# Nanobody substitutions at a tyrosine-rich surface of YqfC

The surface covered by this nanobody (VHH) consisted of β-strands and adjoining loops of the sporulation protein YqfC from Lactonifactor, where tyrosines and isoleucines lay beside acidic residues. All structures and effects on binding described here were computed, and none was tested experimentally.

Target sequence, possibly a single domain of the protein: MKHKKPKKLAGDIVNTLQIPRDLAYRDVVVTIVGSSELYIENYKSILEYEDWGILVQTKKGKIRVEGRNLKIEYYTSEEMKIQGCILHVYHE

Starting binder sequence: QVQLVESGGGLVQAGGSLRLSCAVSGRGVNFIVMGWFRQAPGKEREFVAGIDQIQGTTYVADSAKGRFTISRDNAKNSVYLQMDSLKPEDTALYYCAADLRLPDEIEPDEDFYDYWGQGTQVTVSS

This is the structural model for those sequences.
């Protein structure tokens, strides 16, 4: 089951009648597939979006993706896919 | 340095059409949401239309719905506002604006947009 994105917090709380504990357990998940695809789950927002770098806000900090020709290919409330030449991924 | 550059404004008779364009100057910087605001003399700036450039979804303010269409050209990193059935009350300075946020929906509040163009004047004569 995919984790929900922070932007839908109010709607999720109303629909599930749950306390924010689900959000407290939703750590960011980064999946790297080969050298060209990267998925981020449970992010809050995007802070920077450049061809060479994407900075993503998460619950406990930021994830920086560095590379070349980086594109956000799609995003949903639960995940985003980054495509391009992936060089570095690290916590900031 | 990134700039938003509007073009396509001008003088048109009521009932006419104009097409505004907004180009992003400065390579390497990408925006997720781009949109159009307008400001008539003596009034507050108001939202007109916006587009999510990744998903392609759009939102048009009630005052422009059915008459204005927003679209994108990701290859040229440009956004367009097609304005049809123009009315004198559409006369305003039209601004392009951009936001990096991942919205649940496109946000009409100008405070959510960090990047702004200088504006292009649209004047609709009766």
């Amino acid at each position: 089951m995919k984790h929900k994105k922070p932007k839908k917090l109010a709607g999720d709380i109303v629909n599930t009648l749950q306390i924010p504990r689900d959000l407290a357990y939703r750590d960011v998940v980064v999946t790297i597939v080969g050298s060209s695809e990267l998925y981020i789950e449970n992010y809050k927002s995007i802070l920077e979006y450049e061809d060479w770098g994407i900075l993503v806000q998460t619950k406990k900090g930021k994830i920086r993706v560095e590379g070349r020709n980086l594109k956000i290919e799609y995003y949903t409330s639960e995940e985003m896919k980054i495509q391009g030449c992936i060089l570095h991924v690290y916590h900031e | 340095q990134v700039q938003l550059v509007e073009s396509g404004g001008g003088l048109v008779q009521a009932g006419g059409s104009l097409r505004l364009s907004c180009a992003v100057s400065g390579r390497g910087v990408n925006f997720i949401v781009m949109g159009w605001f307008r400001q008539a003399p003596g009034k507050e700036r108001e939202f007109v239309a916006g587009i999510d450039q990744i998903q392609g979804t759009t939102y048009v303010a009630d005052s422009a719905k059915g008459r204005f269409t927003i679209s994108r050209d990701n290859a040229k990193n440009s956004v367009y506002l097609q304005m049809d059935s123009l009315k004198p009350e559409d006369t305003a300075l039209y601004y392009c604006a951009a936001d990096l946020r991942l919205p649940d929906e496109i946000e009409p509040d100008e405070d959510f947009y960090d990047y702004w163009g200088q504006g292009t004047q649209v004047t609709v004569s009766s």

Residues were numbered sequentially along each chain, without an antibody numbering scheme. In the starting model, the binder's first binding loop (CDR1) formed backbone-to-backbone hydrogen bonds from G28 to target D51 and from N30 to target Y49. Binder N30 also rested against Y49 and hydrogen-bonded to D51, while binder I32 lay against target I46 and Y49. In CDR2, D52 and Q55 hydrogen-bonded to target Y75, and I54 met target I72 and Y75. In CDR3, L100 contacted target E48 and Y49, and L102 contacted target Y43, I46 and Y75.

Substitutions are given by binder position. Each variant was made from, and compared with, the parent sequence, meaning the best design up to that point.

## The tyrosine patch and its margins

The effect of I to V at position 54 was a large predicted improvement in target engagement. In CDR2, isoleucine had rested against target I72 and Y75, and valine kept these contacts while adding Y74. Valine is also β-branched and nonpolar but has one carbon fewer, which may have let the loop settle closer to the strand. This variant became the parent sequence.

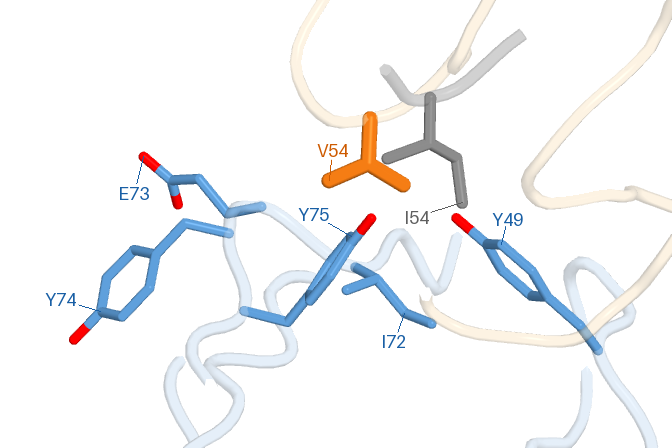
I to V at position 54 near target I72, Y74 and Y75, with the old side chain in gray, the new one in orange and target residues in blue. Each close-up shows one of several predicted models, with close polar atoms joined by dashes; the text goes by what most predictions agree on, which may be fewer bonds.

Where L to T at position 102 was made, predicted affinity fell sharply. Leucine had spanned target Y43, I46 and Y75, whereas threonine reached only I46 and Y75. A shorter side chain bearing a hydroxyl probably covered this hydrophobic patch less well, and leucine was retained.

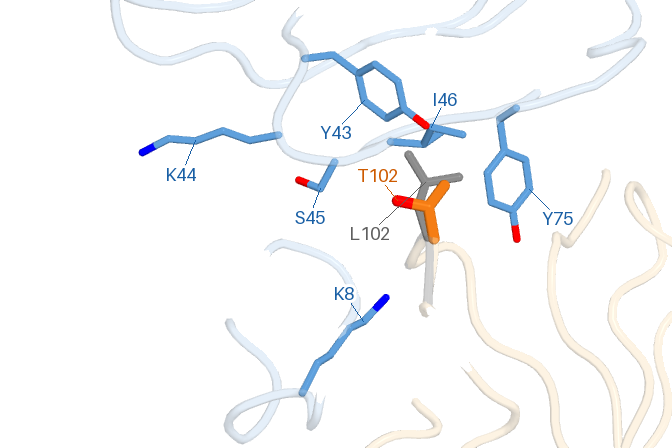
L to T at position 102 near target Y43, I46 and Y75, with the old binder laid onto the new pose.

After V to L at position 29, the binder was predicted to hold the target far more loosely than the parent sequence did. Both side chains only grazed target Y49 and E50. However, the binder changed position, and the backbone of its P103 lost a hydrogen bond to target Y75. The longer side chain may have disturbed CDR1 and thereby the seating of the whole binder, so valine stayed.

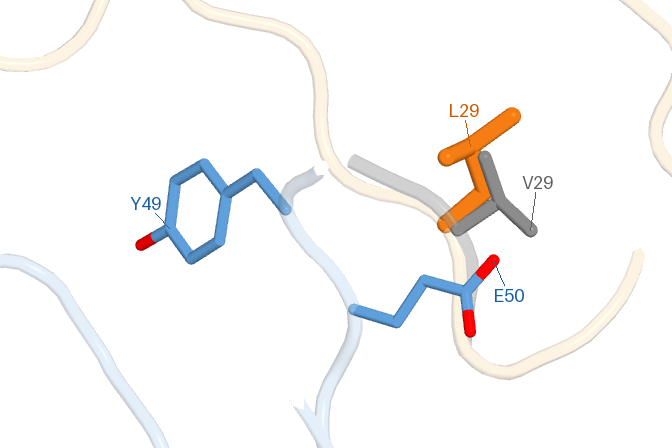
V to L at position 29 beside target Y49 and E50.

For D to F at position 104, modeled target engagement was greatly reduced. Aspartate had made no persistent contact with the target, while phenylalanine lay against target T76 and S77. The added contact did not explain the decline, although these small polar residues may have offered an aromatic ring little in return. The substitution was discarded.

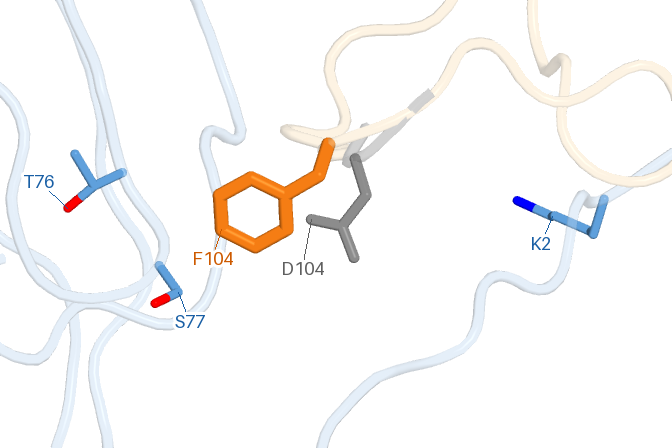
D to F at position 104 near target K2, T76 and S77.

## CDR2 and CDR3 around target Y75

Where D to N at position 52 and Q to T at position 55 were made together, predicted affinity climbed. Asparagine preserved the hydrogen bond that aspartate had made to target Y75. Threonine gave up glutamine's packing against that tyrosine, and binder L102 lost contact with target I46. Keeping the hydrogen bond without a charge may have made this part of the interface easier to bury, but neither substitution was isolated. Both were carried forward.

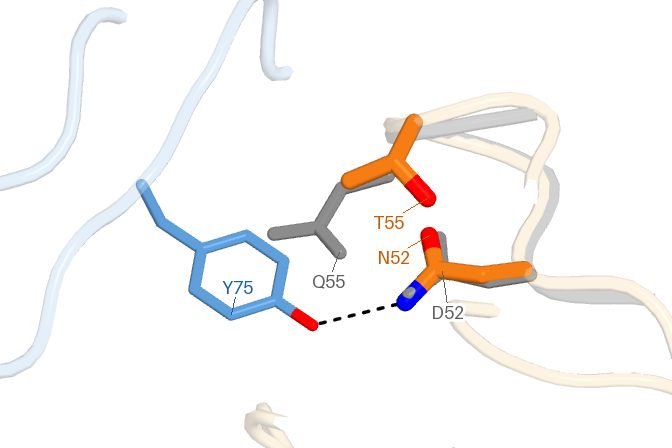
D to N at position 52 and Q to T at position 55, shown with target Y75.

After P to T at position 103, the modeled binder held on much more loosely than the parent sequence. The proline backbone had hydrogen-bonded to target Y75, which threonine merely brushed, and the binder settled differently. Binder N30 exchanged its hydrogen bond to target D51 for one to K71, and binder I32 and L100 left target I46. Binder T55 gained contact with Y75, and L102 with I46. Proline's ring probably held CDR3 in a shape suited to the backbone bond, and it was kept.

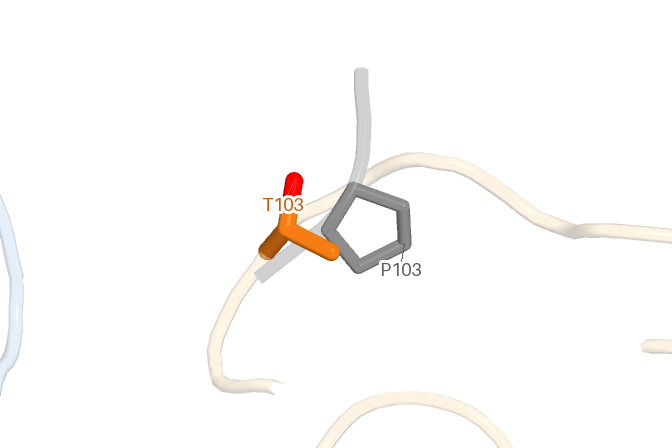
P to T at position 103, with the old binder laid onto the new pose and no target residue close enough to be drawn.

In the updated parent sequence, L to T at position 102 greatly reduced predicted target engagement. Leucine's packing against target Y43 and Y75 gave way to glancing contacts with S45, I46 and Y75. A new salt bridge between binder D109 and target K4 evidently did not compensate for the lost hydrophobic cover, and threonine was again rejected.

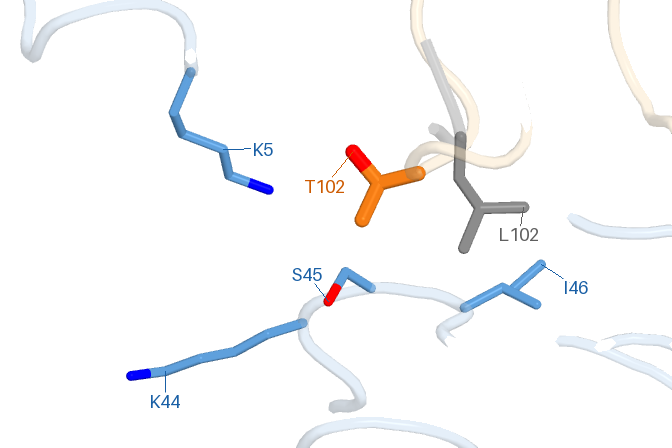
L to T at position 102 near target K44, S45 and I46, with the old binder laid onto the new pose.

Where L to F at position 102 was made, expected affinity dropped steeply. The variant could not be placed reliably on the target, so its contacts were unknown. Phenylalanine is hydrophobic, but its rigid ring may have been too bulky for leucine's place against target Y43 and Y75. The parent sequence stood.

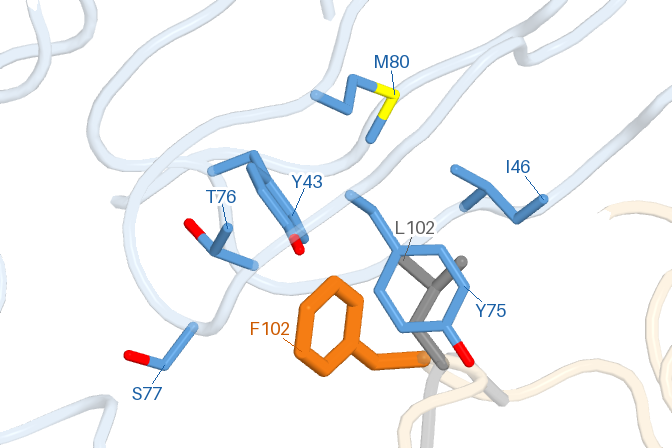
L to F at position 102 near target Y43, I46 and Y75, with the variant laid onto the earlier design's pose.

After Q to L at position 53, the binder was predicted to hold the target more tightly than the parent sequence did. Neither side chain made lasting contact with the target. Elsewhere, binder L102 regained target I46, while binder I32 and L100 lost it. These changes did not clearly explain the gain, which may have arisen indirectly through the shape of CDR2. This variant became the parent sequence.

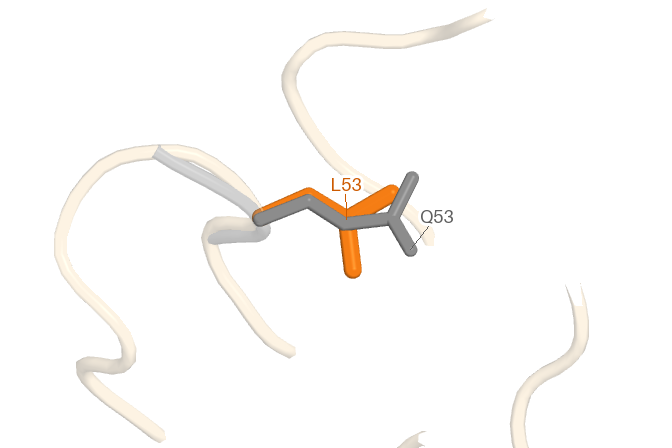
Q to L at position 53, with no target residue close enough to be drawn.

## The surface between target Y49 and Y75

The joint effect of N to R at position 30 and V to I at position 54 was a large reduction in predicted target engagement. No dependable binding arrangement emerged. In the parent sequence, N30 had engaged target Y49 and D51, and V54 had rested against target I72, Y74 and Y75. Both replacements added bulk at close contacts, but this variant could not separate their effects. Neither was kept.

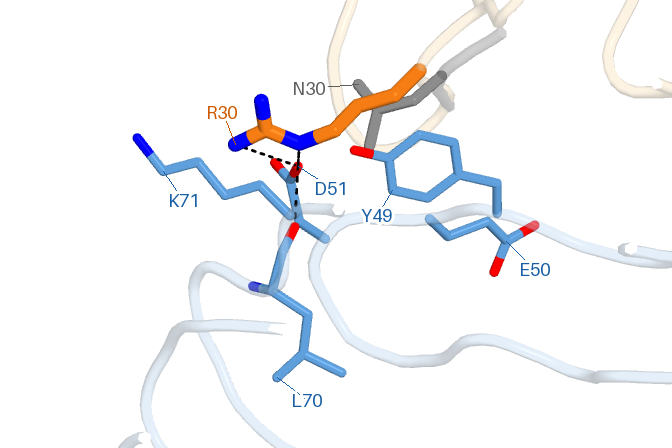
N to R at position 30 near target Y49, E50, D51 and K71.

Where L to D at position 102 was made, computed affinity fell heavily, and the binder's placement became uncertain. Leucine had covered target Y43, I46 and Y75. A carboxylate there would be expected to shed water without finding a countercharge, a poor exchange for nonpolar packing. Leucine remained.

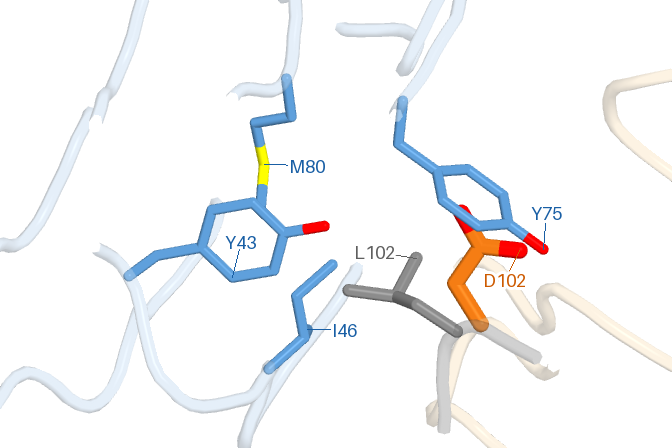
L to D at position 102 near target Y43, I46 and Y75, with the variant laid onto the earlier design's pose.

After I to V at position 32 and L to W at position 102, the binder's predicted hold was far looser than that of the parent sequence, and no trustworthy complex was obtained. I32 had bridged target Y49 and Y75, next to the patch covered by L102. Valine may have left a gap and tryptophan may have crowded the patch, but their contributions were not resolved. The pair was discarded.

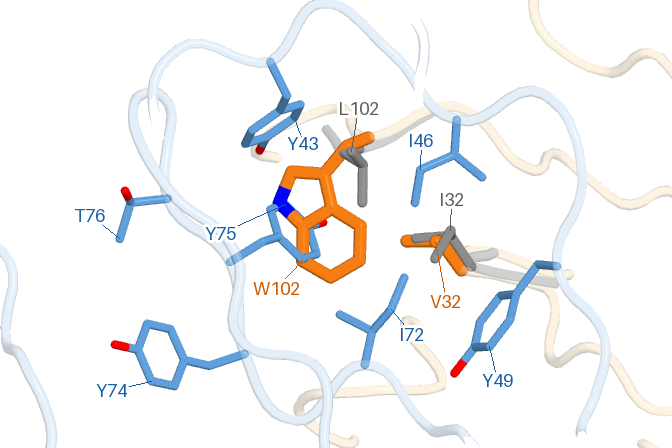
I to V at position 32 and L to W at position 102 near target Y43, I46, Y49 and Y75, with the variant laid onto the earlier design's pose.

On its own, V to I at position 54 greatly reduced modeled target engagement and left the binding geometry undefined. As in the first variant, valine was preferred against target I72, Y74 and Y75, suggesting little room for the extra carbon. Isoleucine had been accommodated in the starting binder, so the neighboring CDR2 substitutions may have narrowed the tolerance. Valine was retained.

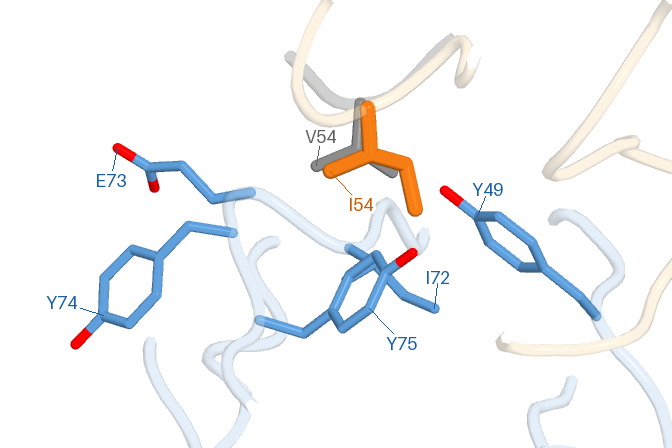
V to I at position 54 near target I72, Y74 and Y75.

Where I to L at position 32 was made, predicted affinity declined markedly, and the model did not settle on a credible complex. The two residues have the same size and similar hydrophobicity but branch at different carbons. Isoleucine's fit against target Y49 and Y75 therefore probably depended on shape, and it was kept.

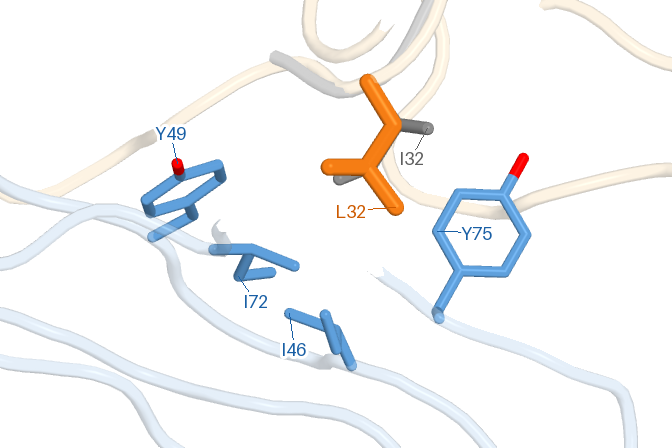
I to L at position 32 near target I46, Y49 and Y75, with the variant laid onto the earlier design's pose.

## The target Y49 strand and neighboring contacts

After L to I at position 100 and P to D at position 103, the binder was expected to hold on much more loosely than the parent sequence, and it could not be positioned with confidence. L100 had rested against target Y49, and the P103 backbone had bonded to target Y75. Losing proline had been costly before, but the altered branching at position 100 could also have contributed. Neither substitution was adopted.

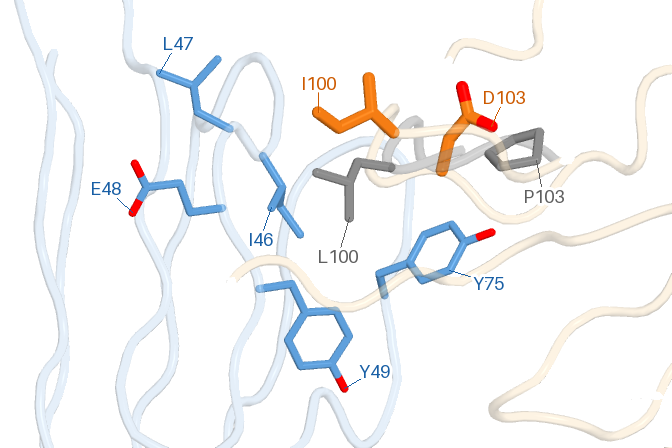
L to I at position 100 and P to D at position 103 near target E48, Y49 and Y75, with the variant laid onto the earlier design's pose.

For I to P at position 32, predicted target engagement was greatly reduced, with no reliable bound structure. Proline constrains the backbone and has less reach than isoleucine. It may, like leucine, have failed to reproduce the fit against target Y49 and Y75, and it was rejected.

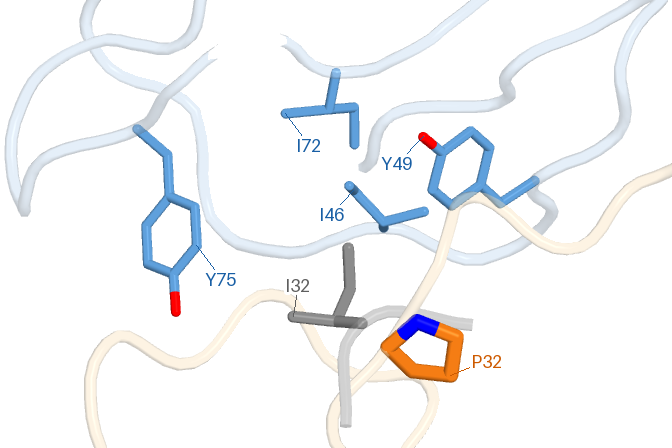
I to P at position 32 near target I46, Y49 and Y75, with the variant laid onto the earlier design's pose.

Where N to E at position 30 was made, modeled affinity fell sharply, and the mode of binding was left unresolved. Asparagine had rested against target Y49, paired with its backbone and hydrogen-bonded to target D51. Glutamate is longer, cannot donate a side-chain hydrogen bond and would bring negative charge near target E50 and D51. Since the arginine-containing variant had also fared poorly, size may have mattered alongside charge. Asparagine stayed.

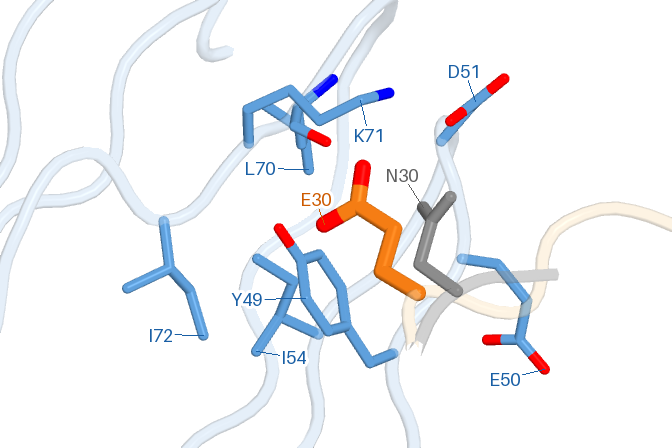
N to E at position 30 near target Y49, E50 and D51, with the variant laid onto the earlier design's pose.

After L to P at position 100, the binder was predicted to grip far more loosely than the parent sequence, and its orientation was uncertain. Proline probably could not match leucine's reach to target Y49, and it may also have bent CDR3 just ahead of L102 and P103. It was not carried forward.

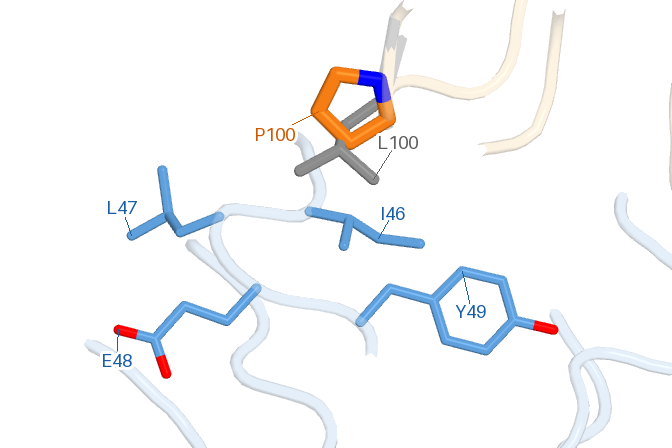
L to P at position 100 near target I46, E48 and Y49, with the variant laid onto the earlier design's pose.

The combination of V to E at position 54 and L to G at position 100 greatly reduced computed target engagement and yielded no well-defined complex. Glutamate put a charge where valine had met target I72, Y74 and Y75, and glycine removed the side chain that had contacted target Y49. Either could have been responsible, and the parent sequence was unchanged.

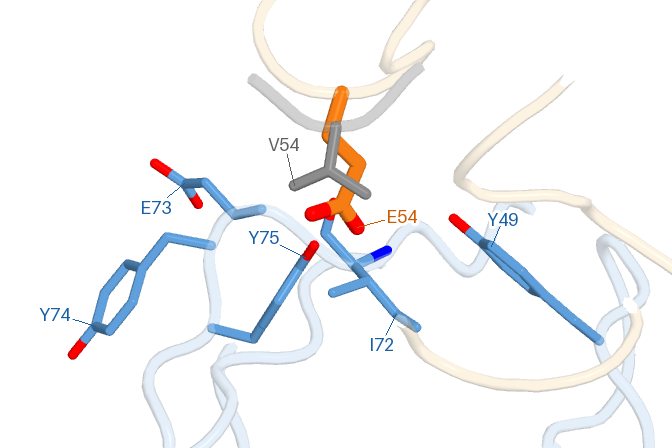
V to E at position 54 near target I72, E73, Y74 and Y75.

## The interface as a whole

The best design overall carried D to N at position 52, Q to L at position 53, I to V at position 54 and Q to T at position 55, all in CDR2. Its interface was modeled with confidence, and it was predicted to bind far better than the starting binder.

Final binder sequence: QVQLVESGGGLVQAGGSLRLSCAVSGRGVNFIVMGWFRQAPGKEREFVAGINLVTGTTYVADSAKGRFTISRDNAKNSVYLQMDSLKPEDTALYYCAADLRLPDEIEPDEDFYDYWGQGTQVTVSS

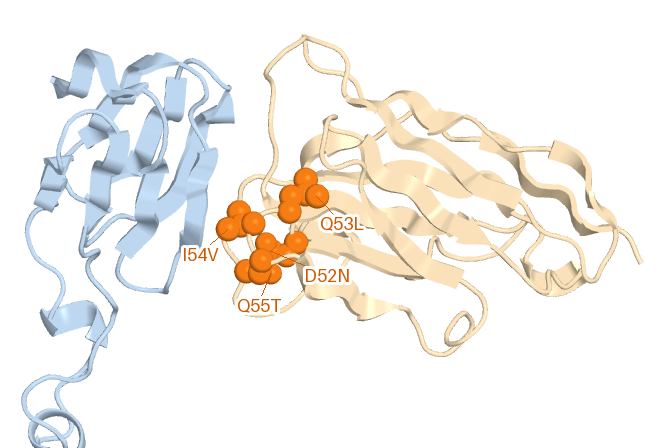
The whole final complex, with the target in pale blue, the binder in pale orange and the side chains that differ from the start as orange spheres.

The predictions favored a binder that covered target Y49 and Y75 with closely fitted aliphatic side chains. These were valine at position 54 against target I72, Y74 and Y75, isoleucine at 32 against Y49 and Y75, leucine at 100 against Y49, and leucine at 102 against Y43, I46 and Y75.

Hydrogen bonds flanked this core. Binder G28 and the small, neutral N30 engaged target Y49 and D51 between them, while N52 and the backbone of P103 bonded to target Y75. Leucine at 53 was favored without direct target contact, and N52 and T55 were supported only as a pair.

The predictions argued against polar, charged or aromatic residues at position 102, long charged residues at 30, proline at 32 or 100, and loss of proline at 103. Leucine at 29 and phenylalanine at 104 were also disfavored, the latter despite adding contacts. Even isoleucine for valine at 54 or leucine for isoleucine at 32 carried a large predicted cost, suggesting that this surface required the right side-chain shape as well as hydrophobicity.